The starting design was a 121-residue nanobody (VHH) that found no confident pose on its target, a DNA-binding protein from Pseudomonadota (possibly a single domain of it). All structures and binding outcomes here were computed, and none was tested by experiment.

Target: MNNANPITPIAVSVEESTRYSGHTRSATYEAIAKGELISFKSGKRRLILVKELEAWLNRLAKENAR

Starting nanobody: QVQLVESGGGSVQAGGSLRLSCAASGYTDNILVIAWFRQAPGKGDERVAVIWIRTGYINYADSVKGRFTISQDNAKNTVYLQMNSLKPEDTALYYCASLTQVSDYVLEENWGQGTQVTVSS

The predicted pose of the binder on its target:
């Protein structure tokens, strides 16, 4: 049996992300629509890789720091 | 496994201050974010503040912005919530939660038991 090393990225739904990002569902979807927050579809669900969530928040932190 | 222990709650008059601590132990190197939540009787959770440990990103609920400050002490694996200008509506059980990467495939959410904050008029 051929087992490739799976890369199963840790991902959260848009709703789950709001608990820890501090942004609303609306703000999150807006960032996705603007291409500022990378997301993907898994079936009918929209998911955000945790690494992409962290990167987005880091960019916002740099912008607010001037 | 991450364990979280809150401390610093108590009773205070309106206008007063308290400082809460959230001490983490266990797999603390893999903690991604620590957040403070509060729950008043008969209400759902309110996210009060978050801090992303590696990047330092911080966010506050509008209801506490300007009054509360979240911070971390990396050497002690502890996150603090400095609460100033307290109001009776800040009365709640305050607890911290973490998201921790426990493997390549698994996030784990952990909660402390909480510390009571009571603000009297």
């Amino acid at each position: 049996m051929n087992n490739a090393n799976p890369i199963t990225p840790i991902a959260v739904s848009v709703e789950e992300s709001t608990r820890y990002s501090g942004h609303t569902r609306s703000a999150t979807y807006e960032a996705i629509a603007k291409g500022e927050l990378i997301s993907f579809k898994s079936g009918k669900r929209r998911l955000i890789l945790v690494k992409e969530l962290e990167a987005w928040l880091n960019r916002l932190a740099k912008e607010n720091a001037r | 496994q991450v364990q979280l222990v809150e401390s610093g709650g108590g009773s205070v008059q309106a206008g007063g201050s308290l400082r809460l601590s959230c001490a983490a132990s266990g797999y603390t190197d893999n903690i991604l974010v620590i957040a403070w939540f509060r729950q008043a009787p008969g209400k759902g959770d309110e996210r009060v503040a978050v801090i992303w440990i590696r990047t330092g990103y911080i966010n506050y609920a509008d209801s506490v912005k300007g009054r509360f400050t979240i911070s971390q002490d990396n050497a002690k694996n502890t996150v603090y919530l400095q609460m100033n200008s307290l109001k009776p509506e800040d009365t709640a059980l305050y607890y911290c939660a973490s998201l921790t990467q426990v493997s390549d495939y698994v996030l784990e959410e952990n909660w402390g038991q909480g510390t009571q904050v009571t603000v009297s008029s």

Residues are numbered sequentially along each chain, not by an antibody scheme. Mutations always refer to the nanobody.

## Trial 1

Leu99→Ser/Glu109→Arg changed two CDR3 residues, neither with defined contacts. Predicted binding was weaker than for the starting design, which remained the baseline. No reliable pose emerged to explain why.

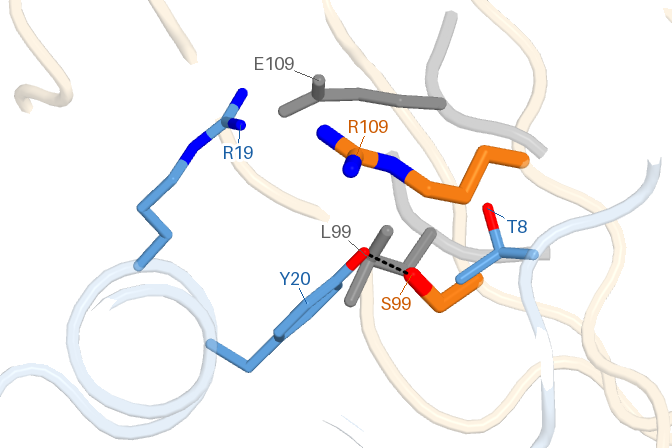
Leu99→Ser/Glu109→Arg near target Thr8, Arg19 and Tyr20, with old side chains gray, new ones orange and target residues blue. Only one of the repeated predictions is pictured each time, with dashes for its possible hydrogen bonds; the discussion ignores those that don't recur across predictions.

## Trial 2

Val106→Thr introduced a hydroxyl at another CDR3 position without known contacts. The modelled change in binding was negligible, and the baseline stood. The nanobody's placement remained uncertain.

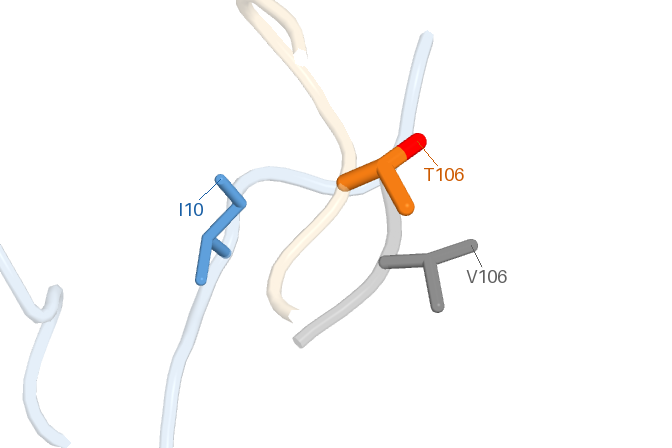
Val106→Thr beside target Ile10.

## Trial 3

Tyr57→Glu/Ser103→Asp added negative charges to CDR2 and CDR3, where no contacts could yet be assigned. The variant was predicted to be a weaker binder than the baseline and was dropped. It too lacked a dependable pose, leaving the cause unknown.

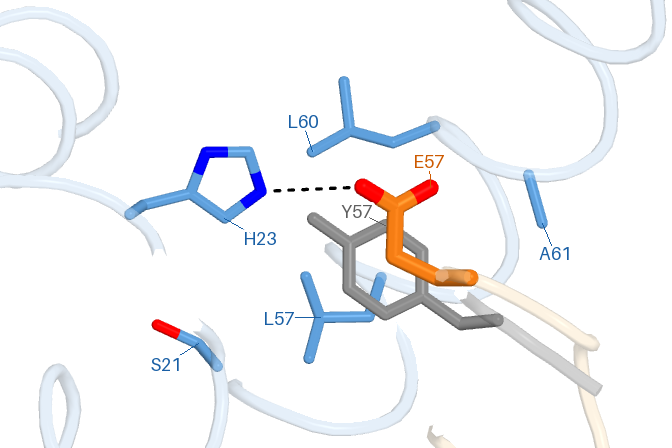
Tyr57→Glu with target Ser21, His23 and Leu57.

## Trial 4

Glu109→Arg reversed the charge of one CDR3 residue, still without defined partners. It seemed to enhance predicted affinity greatly and became the baseline.

The nanobody now adopted a defined pose, with Arg109 packed against target Glu16 in a salt bridge. The original glutamate would probably have repelled that acidic side chain. Nearby, nanobody Leu99 rested on target Tyr20. Trial 1 had differed only in carrying serine at 99, suggesting that the gain also required this hydrophobic contact.

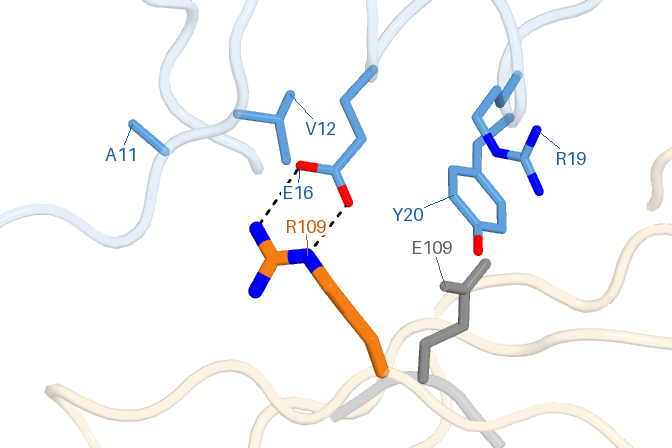
Glu109→Arg with target Glu16, Arg19 and Tyr20.

## Trial 5

Val50→Ala/Arg109→Tyr altered a CDR2 valine lying against target Tyr20 and the arginine paired with target Glu16. Against the baseline, predicted binding was far weaker, and the pair was discarded. The pose became uncertain. Tyrosine cannot form the salt bridge and alanine offers less packing surface, so either could have contributed.

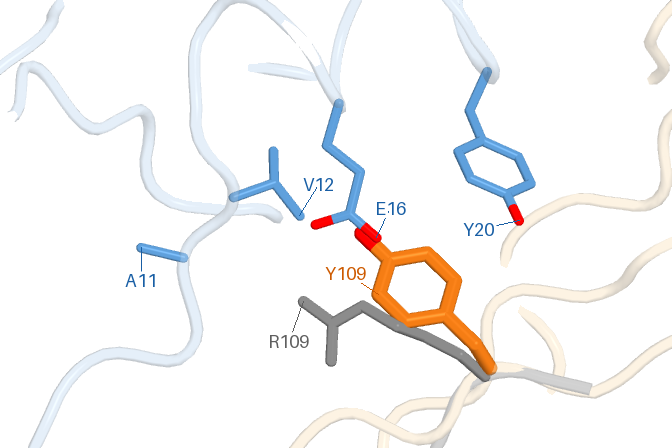
Arg109→Tyr overlaid on the earlier pose, near target Glu16 and Tyr20.

## Trial 6

Leu107→Lys replaced a CDR3 leucine that packed against target Ile10 and Val50. Computed binding dropped sharply, so leucine stayed. No confident pose remained, probably because this hydrophobic patch could not compensate for burying a charge.

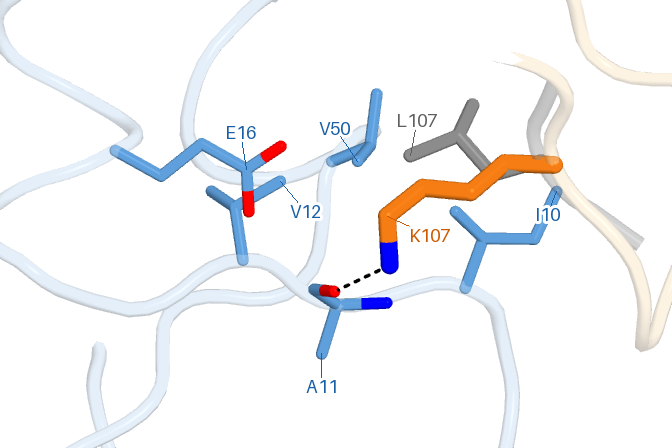
Leu107→Lys with target Ile10, Val12 and Val50.

## Trial 7

Val50→Tyr/Leu99→Val changed two residues that both contacted target Tyr20. The variant was predicted to bind much more weakly than the baseline and was set aside. Its placement was unresolved. Enlarging one side chain and shortening the other may have spoiled the fit around the target's ring, though their effects could not be separated.

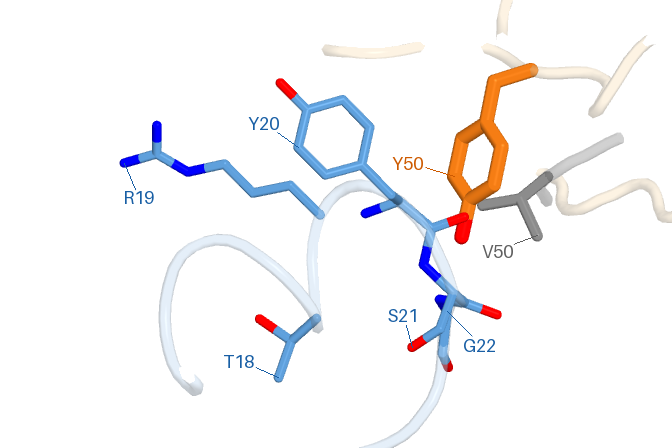
Val50→Tyr with target Arg19, Tyr20 and Ser21.

## Trial 8

Tyr105→Thr/Leu107→Phe altered CDR3 residues touching target Ile7 and the target's Ile10/Val50 patch, respectively. The pair seemed to diminish predicted affinity greatly and was not kept. The defined pose disappeared. Phenylalanine is hydrophobic but may have been too bulky for the leucine's place, or the loss of the ring at 105 may have mattered.

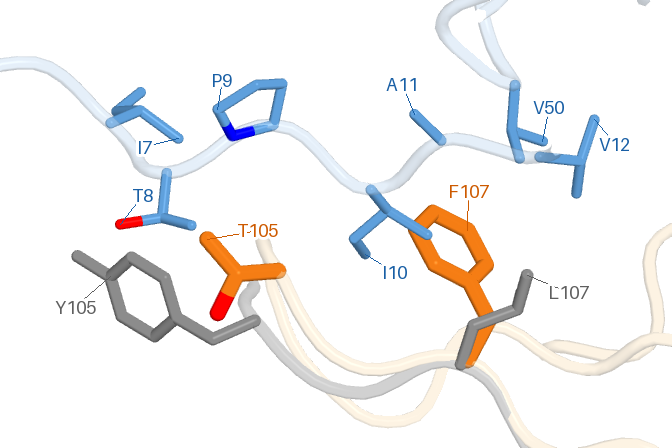
Tyr105→Thr/Leu107→Phe overlaid on the earlier pose, near target Ile7, Ile10 and Val50.

## Trial 9

Leu99→Tyr/Tyr105→Val changed the CDR3 residues resting on target Tyr20 and Ile7, respectively. Modelled binding was far weaker than for the baseline, which was retained. The complex had no reliable arrangement. Tyrosine at 99 may have crowded target Tyr20, but the smaller residue at 105 could also have been responsible.

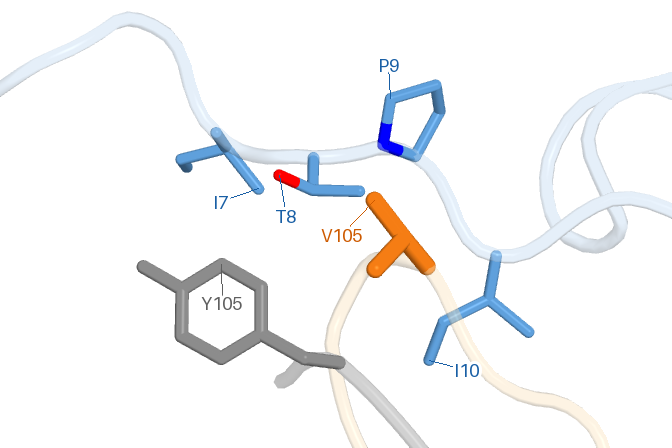
Tyr105→Val overlaid on the earlier pose, near target Ile7, Thr8 and Pro9.

## Trial 10

Thr55→Lys/Arg109→His replaced a CDR2 threonine lying against target Glu54 and Asn58, together with the partner of target Glu16. Computed binding fell steeply, and neither mutation was kept. Lysine might in principle have paired with target Glu54, but no confident pose supported this. Losing the arginine's salt bridge could have masked any effect at 55.

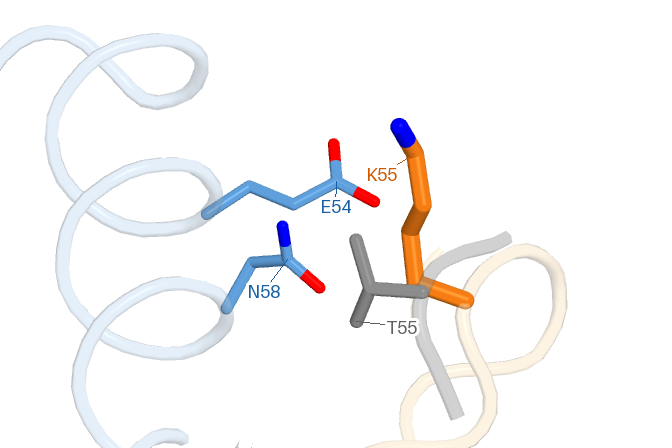
Thr55→Lys with target Glu54 and Asn58.

## Trial 11

Val106→Glu placed a charge at a CDR3 position that only grazed target Ile10. The variant was predicted to bind about as well as the baseline, so valine stayed. Glutamate made the same marginal contact. Together with the neutral result for threonine, this suggested a peripheral position tolerant of polar side chains.

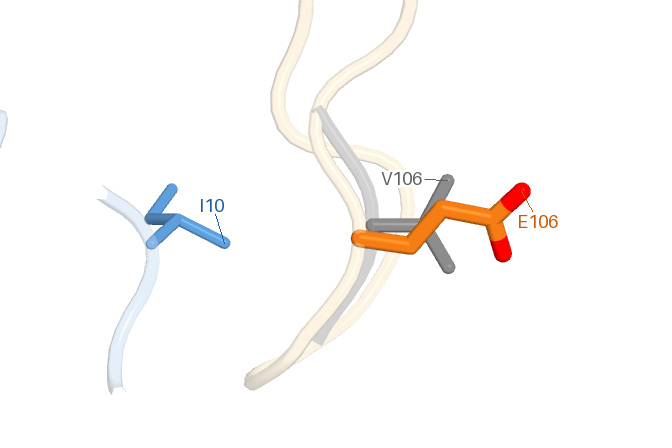
Val106→Glu beside target Ile10.

## Trial 12

Leu99→Ser/Arg109→Gly trimmed the side chains contacting target Tyr20 and Glu16, respectively. The pair seemed to reduce predicted affinity severely and was discarded. The pose was lost, plausibly because hydrophobic packing and a salt bridge were removed together.

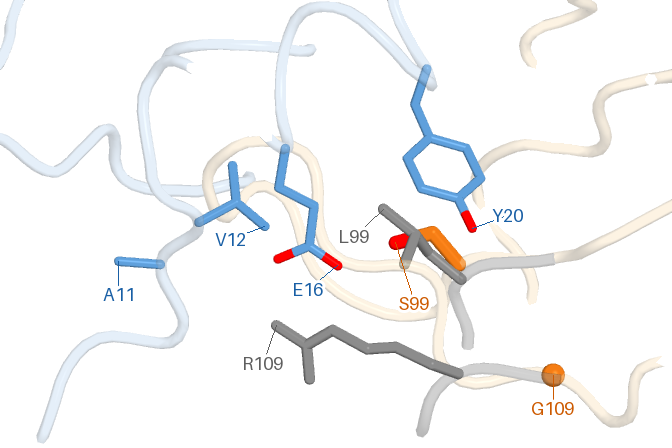
Leu99→Ser/Arg109→Gly overlaid on the earlier pose, near target Glu16 and Tyr20.

## Trial 13

Arg109→Val alone exchanged the partner of target Glu16 for a short, nonpolar residue. Predicted binding was much weaker than for the baseline, and arginine stayed. No pose could be assigned with confidence. The benefit in trial 4 therefore seemed to need the arginine itself, beyond simply removing a repulsive glutamate.

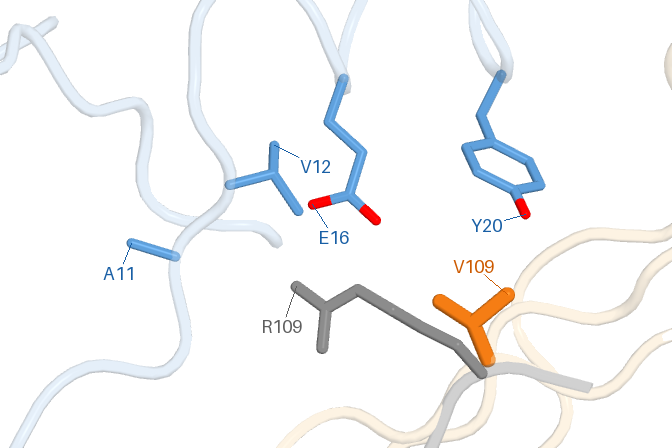
Arg109→Val overlaid on the earlier pose, near target Val12, Glu16 and Tyr20.

## Trial 14

Arg109→His put a polar ring in place of the same salt-bridging residue. Modelled binding decreased greatly, leaving the baseline unchanged. The pose was again uncertain. Histidine is shorter than arginine and mostly uncharged at neutral pH, so it probably could not pair as well with target Glu16. This mutation alone was enough to account for trial 10.

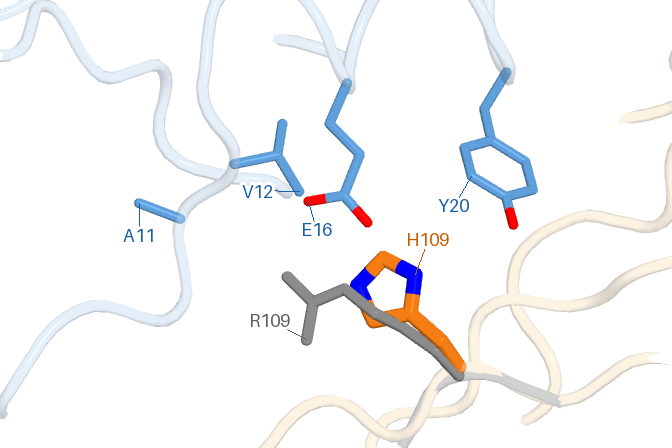
Arg109→His overlaid on the earlier pose, near target Val12, Glu16 and Tyr20.

## Trial 15

Trp52→Arg replaced a CDR2 tryptophan that hydrogen-bonded to the backbone of target Tyr20 and packed against target Leu53, Glu54 and Leu57. The variant was predicted to be a far weaker binder than the baseline and was dropped. It had no settled pose. Although arginine can donate hydrogen bonds and target Glu54 lay nearby, it probably could not replace the broad indole ring against the two leucines.

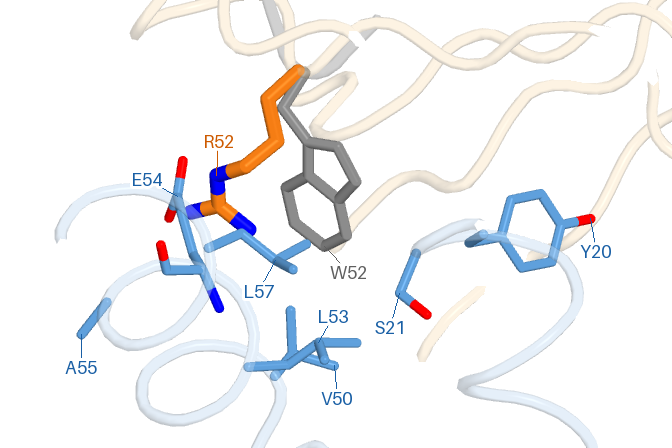
Trp52→Arg overlaid on the earlier pose, near target Tyr20, Leu53, Glu54 and Leu57.

## Trial 16

Val33→Phe/Tyr57→Ser altered CDR1 and CDR2. The valine had touched target Tyr20. The tyrosine had packed against target Ser21, Leu57 and Ala61, with hydrogen bonds to target His23 and the Ser21 backbone. The pair seemed to lower predicted affinity sharply and was not kept. No confident pose survived. Serine was probably too short to span those contacts, and phenylalanine may have crowded target Tyr20, but neither was tested alone.

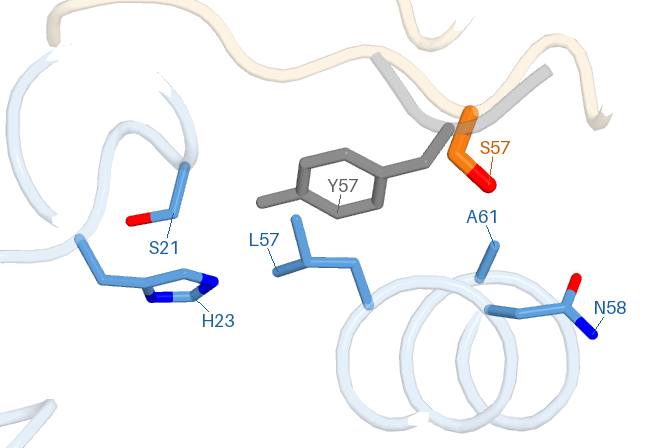
Tyr57→Ser overlaid on the earlier pose, near target Ser21, His23, Leu57 and Ala61.

## Trial 17

Thr55→Ile/Val106→Glu changed the threonine against target Glu54 and Asn58 and the valine at the edge of target Ile10. Predicted binding was far stronger than for the baseline, and both mutations were kept.

Ile55 retained the threonine's contacts and also reached target Leu57. Glu106 only brushed target Thr8 and Ile10, while nanobody Tyr105 lost its contact with target Ile7. Since Val106→Glu alone had made little difference, the gain probably came from added hydrophobic packing by Ile55, although a joint effect could not be excluded.

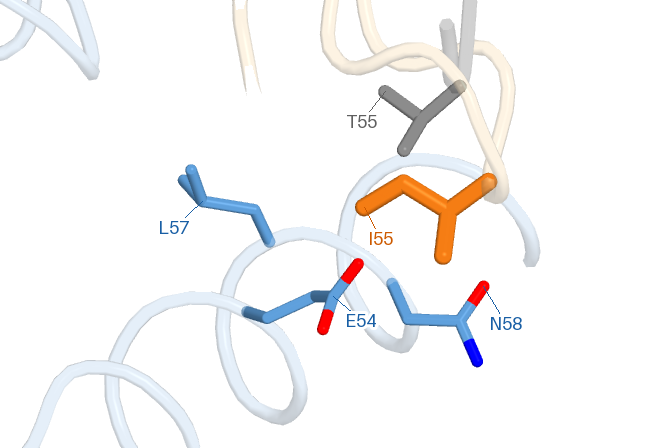
Thr55→Ile with target Glu54, Leu57 and Asn58.

## Final design and target preferences

The best design overall carried Thr55→Ile/Val106→Glu/Glu109→Arg. It was predicted to bind far better than the starting nanobody, with moderate confidence in the interface.

Final nanobody: QVQLVESGGGSVQAGGSLRLSCAASGYTDNILVIAWFRQAPGKGDERVAVIWIRIGYINYADSVKGRFTISQDNAKNTVYLQMNSLKPEDTALYYCASLTQVSDYELERNWGQGTQVTVSS

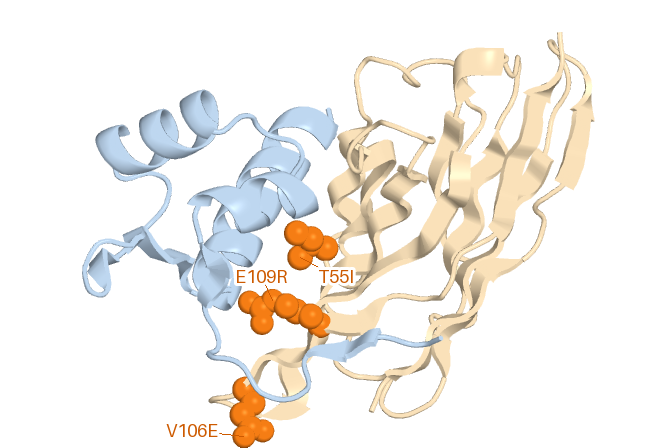
The whole final complex, with the target pale blue, the nanobody pale orange and side chains differing from the start as orange spheres.

The modelled interface centred on target Tyr20, surrounded by nanobody Val33, Ala35, Phe37, Val50 and Leu99. Framework residues, never varied, added a salt bridge from Asp45 to target Arg19 and a hydrogen bond from Arg47 to the backbone of target Gly22.

The predictions favored a long, positively charged arginine at 109 facing target Glu16. They also favored leucine at 107, which covered target Ile10 and Val50 and shared a backbone hydrogen bond with target Thr8. Along the target helix bearing Leu53 and Leu57, they favored tryptophan at 52, probably a hydrophobic isoleucine at 55 and, on evidence from paired mutations only, tyrosine at 57. Position 106 tolerated polar or acidic side chains.

The predictions argued against acidic or uncharged residues at 109 and against positive charges at 52 or 107. Resizing the nonpolar residues around target Tyr20 was also disfavored, although those changes were only ever made alongside another mutation.